Nanobody variants against a heavy-metal chelation domain-containing protein

The starting design is a nanobody modelled against loops and helices of a heavy-metal chelation domain-containing protein from Thermodesulfobacteriota. All structures and outcomes here are computer predictions, not laboratory measurements.

Target sequence: MMNQPELLRGLLRDLDQITDHEVHEIIAGDCGHLVAVDSARMGIASWALHHPVPARELPLPGAAKSAKDLAQSLLSEDPMEATLGLACLNSMLPPPPLQKLRAIKAQDLILRYGRGKNVAVIGHFPFVAKLGGEFNQFSVLEKSPRPGDLHAEQAPNVLPSADLVAISATTLANGTLAEILAWCSPSAMKILLGPSTPLTPTLFVYGINILAGCLVENRGLVKQGILTGRSFKQLQGIRHVVWEM

Starting nanobody: EVQLVESGGGLVQAGGSLRLFCAASGFTVSGFTMAWLRQAPGKRREWVADIWLSGITLYADSVKDRFTISRDNAKNTVSLQMNSLKPEDTAIYFCARLGFGIINGRLVYKIDNGYWGQGTQVTVSS

Predicted structure:
Amino acid sequence: MMNQPELLRGLLRDLDQITDHEVHEIIAGDCGHLVAVDSARMGIASWALHHPVPARELPLPGAAKSAKDLAQSLLSEDPMEATLGLACLNSMLPPPPLQKLRAIKAQDLILRYGRGKNVAVIGHFPFVAKLGGEFNQFSVLEKSPRPGDLHAEQAPNVLPSADLVAISATTLANGTLAEILAWCSPSAMKILLGPSTPLTPTLFVYGINILAGCLVENRGLVKQGILTGRSFKQLQGIRHVVWEM
Amino acid sequence: EVQLVESGGGLVQAGGSLRLFCAASGFTVSGFTMAWLRQAPGKRREWVADIWLSGITLYADSVKDRFTISRDNAKNTVSLQMNSLKPEDTAIYFCARLGFGIINGRLVYKIDNGYWGQGTQVTVSS
Repeated sequence: MMNQPELLRGLLRDLDQITDHEVHEIIAGDCGHLVAVDSARMGIASWALHHPVPARELPLPGAAKSAKDLAQSLLSEDPMEATLGLACLNSMLPPPPLQKLRAIKAQDLILRYGRGKNVAVIGHFPFVAKLGGEFNQFSVLEKSPRPGDLHAEQAPNVLPSADLVAISATTLANGTLAEILAWCSPSAMKILLGPSTPLTPTLFVYGINILAGCLVENRGLVKQGILTGRSFKQLQGIRHVVWEM
Repeated sequence: EVQLVESGGGLVQAGGSLRLFCAASGFTVSGFTMAWLRQAPGKRREWVADIWLSGITLYADSVKDRFTISRDNAKNTVSLQMNSLKPEDTAIYFCARLGFGIINGRLVYKIDNGYWGQGTQVTVSS
């Protein structure tokens, strides 16, 4: 059974044969929960809202020079540092072949594959909640549950019987993806969702069937949106894409 | 329990060198960004250098090219080689485990209470 560090090292290996790049800019936004790294391309990641820990403000020095070095931060046990590494990984990954990307919404695939079946969601995606009446069972698992959600601790009770599991890509940075996959049935359809989603076939090897993420098409609009606090749904300058195995 | 113990401080003449060490227990230094901070008499604690998980090292302008931060993952230690010391380097030096946060749209370092050591005194005589 692959553990989280092994899973993450496998993703980082995708960069082994790629020429290094400078990190030109790191862009962070606290209201929209997005960060972007501008290196070979622009990569985005999101972070889950955490209660603030008491902190001393220290001036953060300038951006790292090596994108390959910054991407290694994905292995950090600090979730924010890991999120920076994830955005950097996404900025360095080769763009997927366009013919493999579908112009279909992730919610349509969830409906198609989940209708009449047991569906679980790790994370909160409002568009999936609107579809809940189409499923035999519908479970939303969150660390900070809203009304109707299950606490994330219920995952071992829910995931073995789920036919489709939609998983937030933030689980790469918060250290939980490998454990979630281990609780899933081998036959379950597994979808990795969100701006953090690395668009790489390496994730298919780990048993994920669908990658639903984004490509940055306009760096200026993405930067402005992040700095002004837009959410992923509101963000301009990106193309939402689905890569189905 | 997280614990950081600094050592290697002392009295040195200007132009001299010292090497500080930080022994960590309760966590692995390879899993976090680690830093050295210092506090001179009557001043606020200031950041000196850090080493990210990735091996990226960053330095305050006042110490750049004179100090080198390094990490020994096998010994679970962080060290600070200090060369060409100046009287203004006189301070208590602390080792810290850093987290990251966003405050007012800016990426910042965070230090939780109890994630730094007691410090080691460095005194540079002119």

Numbering runs sequentially along each chain and follows no antibody scheme. CDR1 meets target Glu77 and Glu81, while CDR2 lies over Pro61 and the stretch from Asp69 to Ser76. CDR3 spans target Asp30, the loop around Leu58 and a hydrophobic patch including Leu60, Met80 and Leu84. Every edit is made to the best nanobody so far, called the incumbent.

Design 1. Binder Phe100 rests against target Leu60, Met80 and Glu81. What does F100K do?

Result: It is predicted to weaken binding greatly. No reliable pose emerges, probably because burying a charge among hydrophobic residues costs more than nearby target Glu81 can repay.

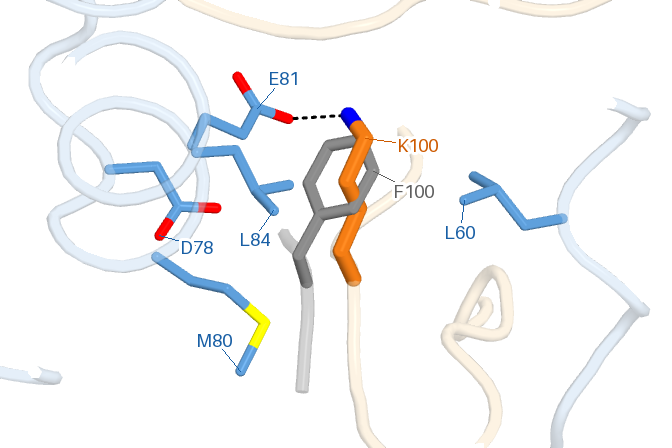
F100K beside target Leu60, Met80, Glu81 and Leu84, with the old side chain gray, the new one orange and target residues blue. In every panel, a dashed line is a polar contact in that particular model; the description keeps to bonds found in a majority of the models.

Design 2. Binder Thr33 hydrogen-bonds to target Glu81, Tyr109 contacts target Leu58, Leu60 and Pro61, and Ile111 also meets target Leu58. How do T33V, Y109F and I111L fare?

Result: The design ranks far worse, and its placement is uncertain. Losing two hydroxyls may matter, though the edits cannot be separated.

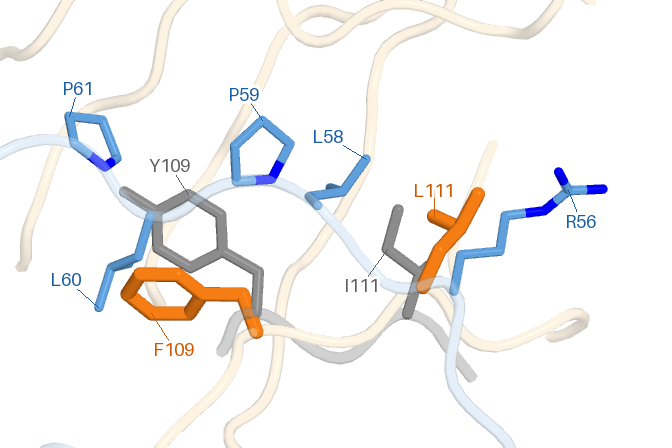
Y109F and I111L, overlaid on the incumbent's pose, near target Leu58, Leu60 and Pro61.

Design 3. Binder Leu53 touches target Leu75 and Ser76, and Leu107 touches target Leu60 and Leu84. What follows from L53R and L107F?

Result: This is a much poorer predicted binder, with no dependable pose. Added charge, added bulk or both may disturb these largely nonpolar contacts.

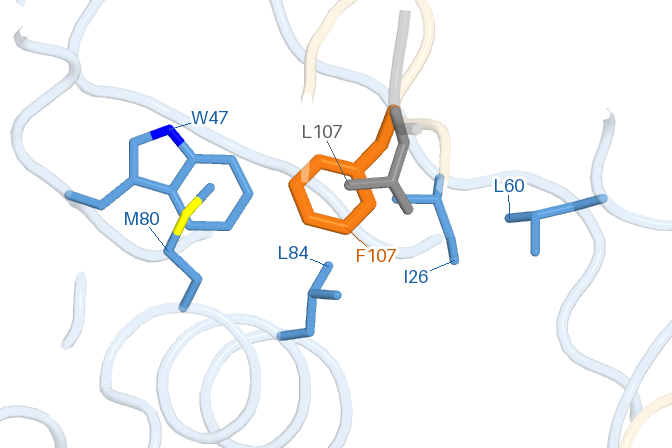
L107F among target Ile26, Trp47, Leu60, Met80 and Leu84.

Design 4. What happens when F100L replaces the ring lying against target Leu60, Met80 and Glu81?

Result: The edit is expected to enhance affinity greatly, and this design becomes the incumbent. Leu100 contacts target Met80, Glu81 and Leu84, and its backbone hydrogen-bonds to Asp78. Binder Tyr109 gains a hydrogen bond to target Glu81, although a few other contacts lapse. Leucine probably fits more closely than phenylalanine while keeping the hydrophobic character that lysine gives up.

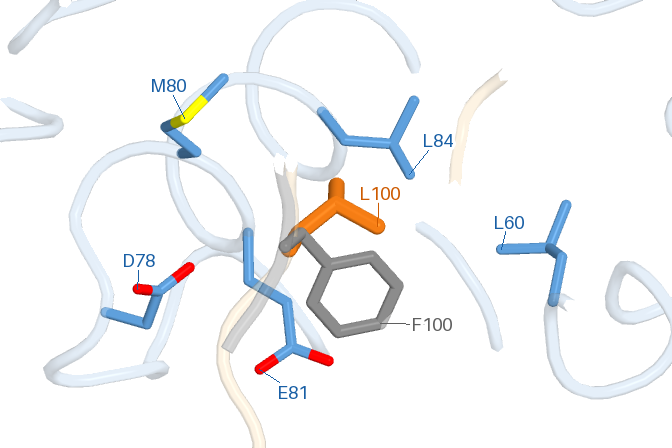
F100L beside target Asp78, Met80, Glu81 and Leu84.

Design 5. Binder Leu53 touches target Leu75 and Ser76, Ile103 touches target Glu57, and Tyr109 now bonds to target Glu81 and the Leu58 backbone. What do L53H, I103T and Y109N do?

Result: They are predicted to diminish binding sharply. His53 adds a bond to the target Gln72 backbone, but Thr103 has no lasting partner and Asn109 reaches only target Leu58. Losing tyrosine's reach is a plausible contributor.

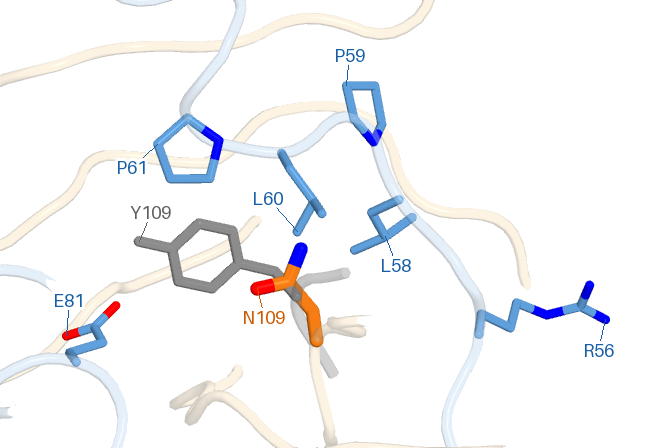
Y109N near target Leu58, Leu60, Pro61 and Glu81.

Design 6. Binder Asn104 grazes target Asp30, to which the Gly105 backbone bonds, and Ile111 brushes target Arg56 and Leu58. How do N104K, G105Y and I111M compare?

Result: The design ranks far worse. Lys104 forms no salt bridge, Met111 sits more closely against its neighbors, and Tyr105 lies on target Gly29 and Asp30 without the backbone bond. This turn may need glycine's flexibility.

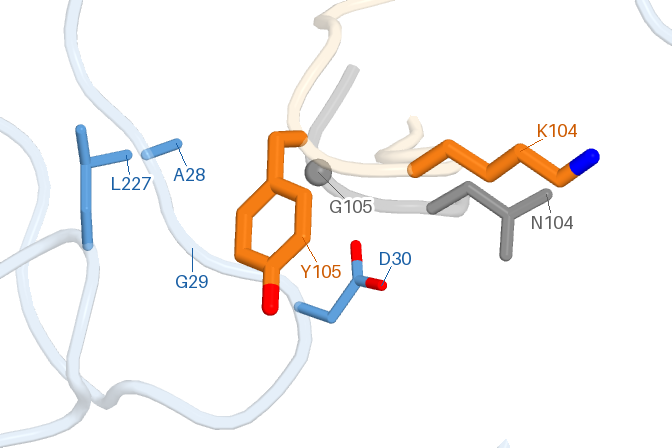
G105Y and N104K near target Ala28, Gly29 and Asp30.

Design 7. Binder Leu98 contacts target Leu58, and Gly101 just reaches target Met80. What comes of L98W and G101A?

Result: The pair is expected to reduce affinity greatly, and no convincing complex forms. Both edits add volume, which may crowd the interface or reshape CDR3.

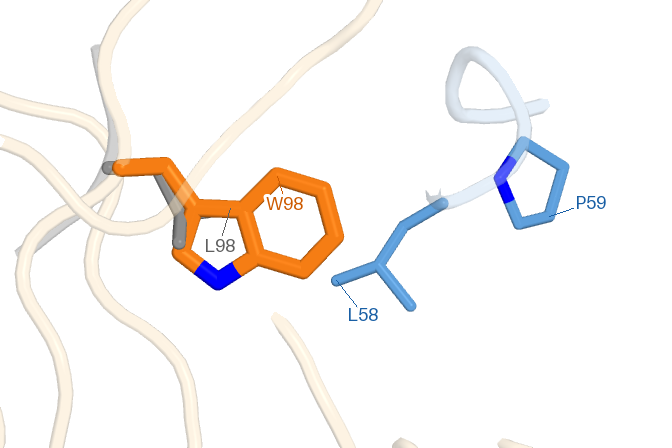
L98W beside target Leu58 and Pro59.

Design 8. Binder Leu58 rests on target Pro61, and binder Leu98 on target Leu58. What is the effect of L58V and L98E?

Result: This is a far poorer predicted binder. Glu98 makes a salt bridge with target Arg56, while Val58 only skims target Pro59. The charge pair apparently cannot replace the lost hydrophobic contacts.

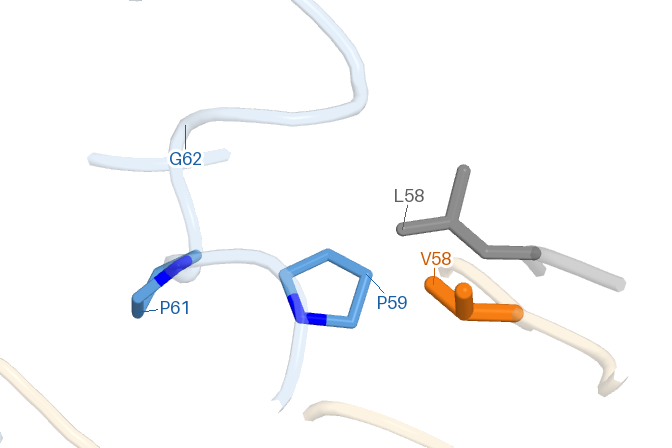
L58V near target Pro59, Pro61 and Gly62.

Design 9. Binder Ser54 meets target Asp69 and Gln72, while Tyr109 links the target's Leu58 loop to Glu81. How do S54D and Y109K fare?

Result: They are predicted to weaken binding severely, leaving the pose unresolved. Asp54 may repel target Asp69, and lysine lacks tyrosine's broad ring.

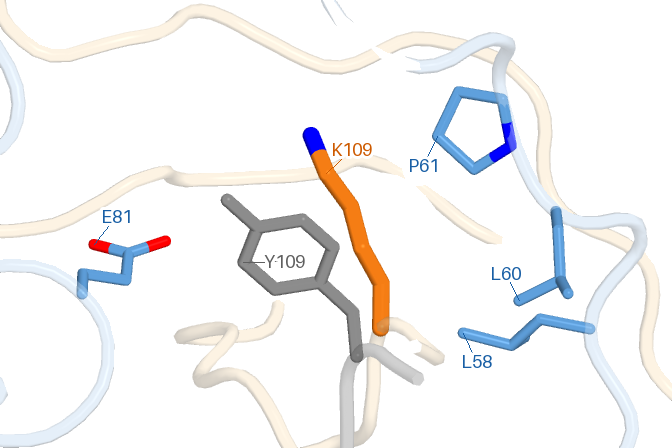
Y109K near target Leu58, Leu60, Pro61 and Glu81.

Design 10. Binder Ile103 and Val108 both touch target Glu57, and Tyr109 bonds to target Glu81. What about I103F, V108T and Y109K?

Result: The design ranks worse. Phe103 grazes target Ala55, while Thr108 and Lys109 bond to the target backbone at Leu58 and Pro59, respectively. These bonds may partly offset losing the link to Glu81.

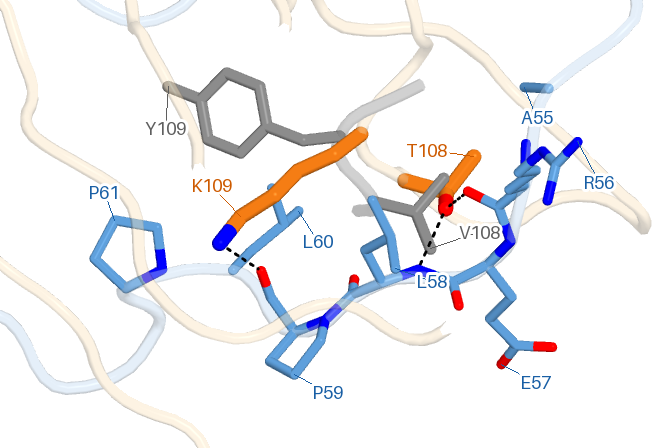
Y109K and V108T along target Ala55 to Pro61.

Design 11. Binder Thr33 and Tyr109 both hydrogen-bond to target Glu81. What do T33Y and Y109P do?

Result: They are expected to reduce affinity sharply, with no trustworthy placement. Both Glu81 bonds are probably disrupted, and proline may strain the loop.

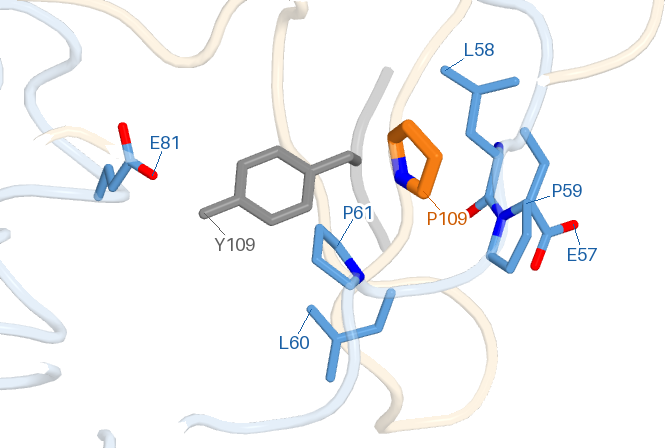
Y109P, overlaid on the incumbent's pose, near target Leu58, Leu60 and Glu81.

Design 12. Binder Thr33 bonds to target Glu81, Trp52 covers target Pro61, Ala64 and Leu70, and binder Leu58 also touches Pro61. How do T33R, W52Y and L58V compare?

Result: The design ranks far worse. Val58 still contacts target Pro61, but Arg33 and Tyr52 hardly engage the target. Despite its complementary charge, arginine may be too long to pair with Glu81 here.

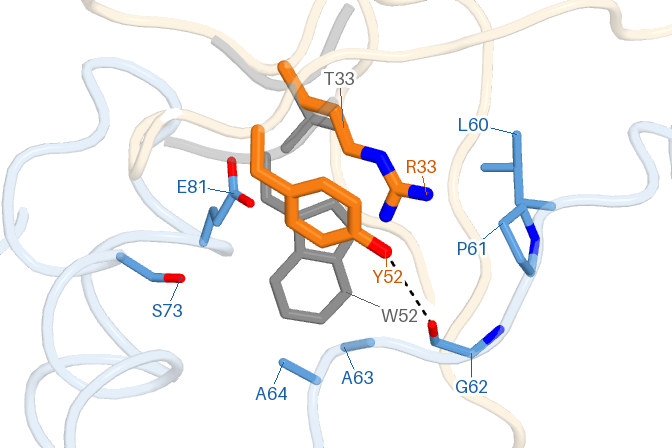
W52Y and T33R near target Pro61, Ala64 and Glu81.

Design 13. The backbone of binder Gly105 bonds to target Asp30, and Val108 touches target Glu57. What follows from G105R and V108P?

Result: They are predicted to diminish binding greatly, and no clear pose results. Removing glycine and adding proline both restrict the backbone, possibly distorting CDR3.

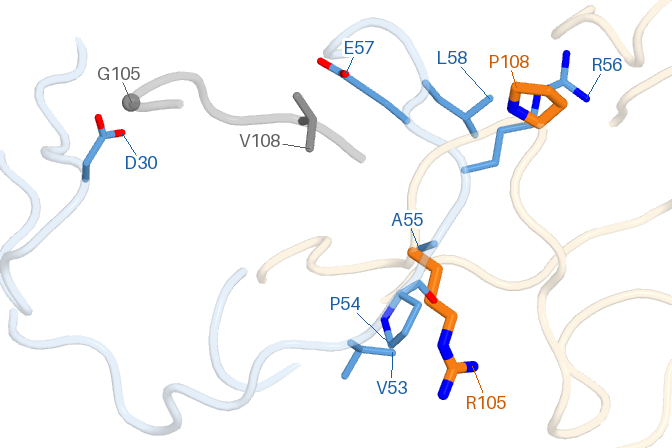
G105R and V108P, overlaid on the incumbent's pose, near target Asp30 and Glu57.

Design 14. Binder Gly31 bonds through its backbone to target Ser76 and Glu77, and Leu53 contacts target Leu75 and Ser76. What comes of G31Y and L53V?

Result: The pair is predicted to strengthen binding, and both edits join the incumbent. Tyr31 keeps the backbone bonds, lies against target Glu77 and hydrogen-bonds to target Arg9. Val53 retains leucine's partners, and binder Asn104 regains a backbone bond to target Asp30. Tyrosine's added reach may help, but neither edit is tested alone.

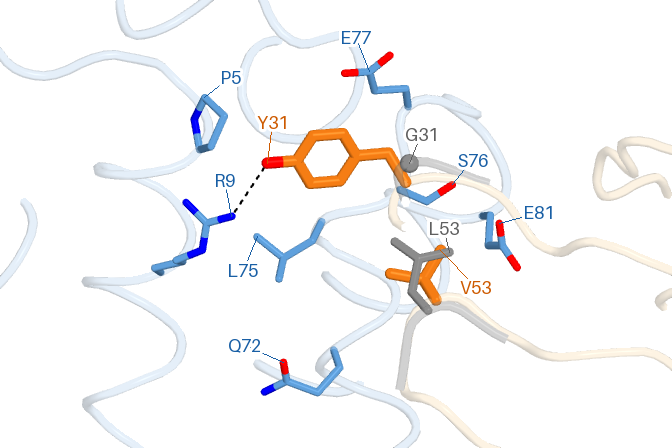
G31Y and L53V near target Arg9, Leu75, Ser76 and Glu77.

Design 15. Binder Asp50 brushes target Leu60, Ile102 contacts target Trp47 and Met80, and Ile103 touches target Glu57. How do D50T, I102V and I103R fare?

Result: This is a better predicted binder and becomes the incumbent. Thr50 has no consistent target partner, Val102 keeps target Trp47, and Arg103 bonds to the target Ala55 backbone. That bond, or less negative charge facing an acidic surface, could explain the gain.

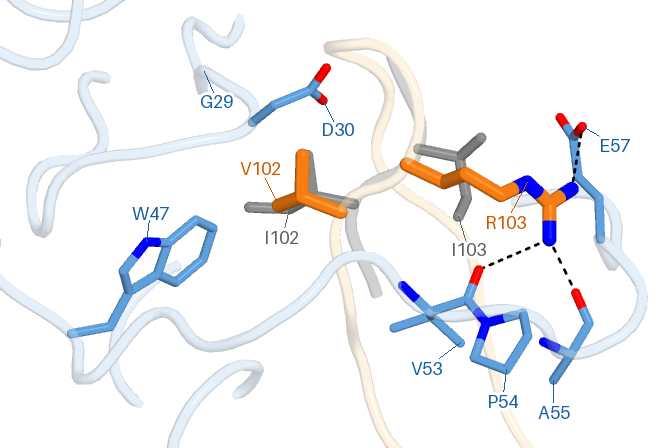
I102V and I103R near target Trp47, Ala55 and Glu57.

Design 16. Binder Gly99 skims target Asp78, Leu107 nestles among target Ile26, Trp47, Leu60 and Leu84, and Tyr109 bonds to target Glu81. What do G99R, L107Y and Y109P do?

Result: The design ranks far worse. Arg99 meets target Asp78 and Tyr107 reaches further, to target Ala28, Val35 and Met80. However, Pro109 lacks the Glu81 bond and binder Leu100 loses target Leu84, losses that may outweigh the extra contacts.

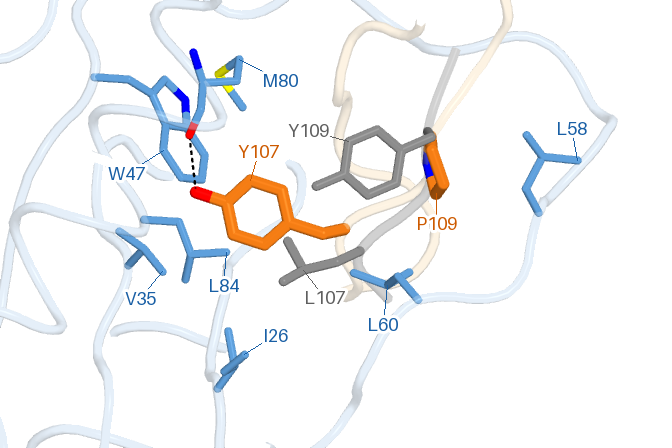
L107Y and Y109P among target Ile26, Trp47, Leu60, Met80 and Leu84.

Design 17. Binder Thr33 bonds to target Glu81, and Ile56 rests against target Asp69. What is the effect of T33Y and I56R?

Result: They are expected to reduce affinity greatly. Tyr33 bonds to target Ser73 instead of Glu81, Arg56 forms a salt bridge with target Asp69, and binder Leu100 loses its bond to target Asp78. The larger side chains may shift the binder out of its close fit.

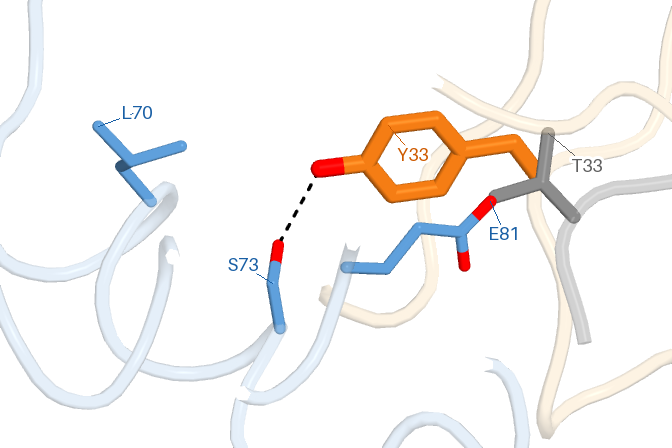
T33Y near target Leu70, Ser73 and Glu81.

The best overall is design 15, a far better predicted binder than the start, with a confidently modelled interface. It carries G31Y, D50T, L53V, F100L, I102V and I103R.

Final nanobody: EVQLVESGGGLVQAGGSLRLFCAASGFTVSYFTMAWLRQAPGKRREWVATIWVSGITLYADSVKDRFTISRDNAKNTVSLQMNSLKPEDTAIYFCARLGLGVRNGRLVYKIDNGYWGQGTQVTVSS

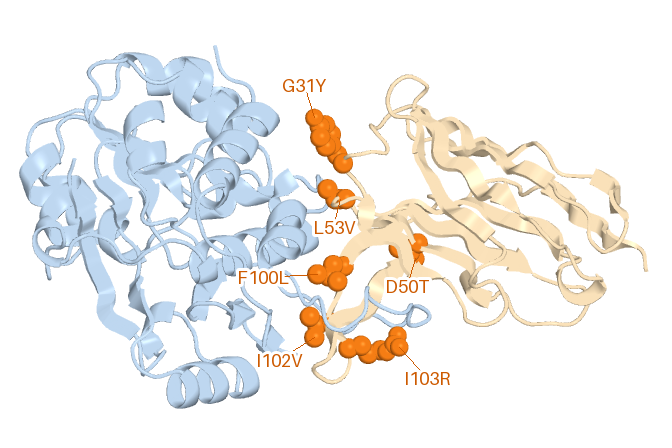
The final complex, with the target pale blue, the binder pale orange and side chains that differ from the start as orange spheres.

The predictions favor moderately sized aliphatic side chains on the target's hydrophobic patch. Binder Leu100 has the clearest support, with Val102 and Leu107 alongside it. They also favor keeping the hydroxyls of binder Thr33 and Tyr109 on target Glu81, Trp52 over target Pro61, and a flexible Gly105 beside target Asp30. At the edges, the preferred design extends Tyr31 to target Arg9 and Arg103 to the target Ala55 backbone.

The predictions disfavor charge at binder position 100 and, less certainly because those edits come in groups, charge or bulk at 98, larger residues at 33, 105 and 107, and proline at 108 or 109. New salt bridges and extra contacts bring no predicted benefit in the designs that give up central hydrogen bonds or hydrophobic packing to gain them.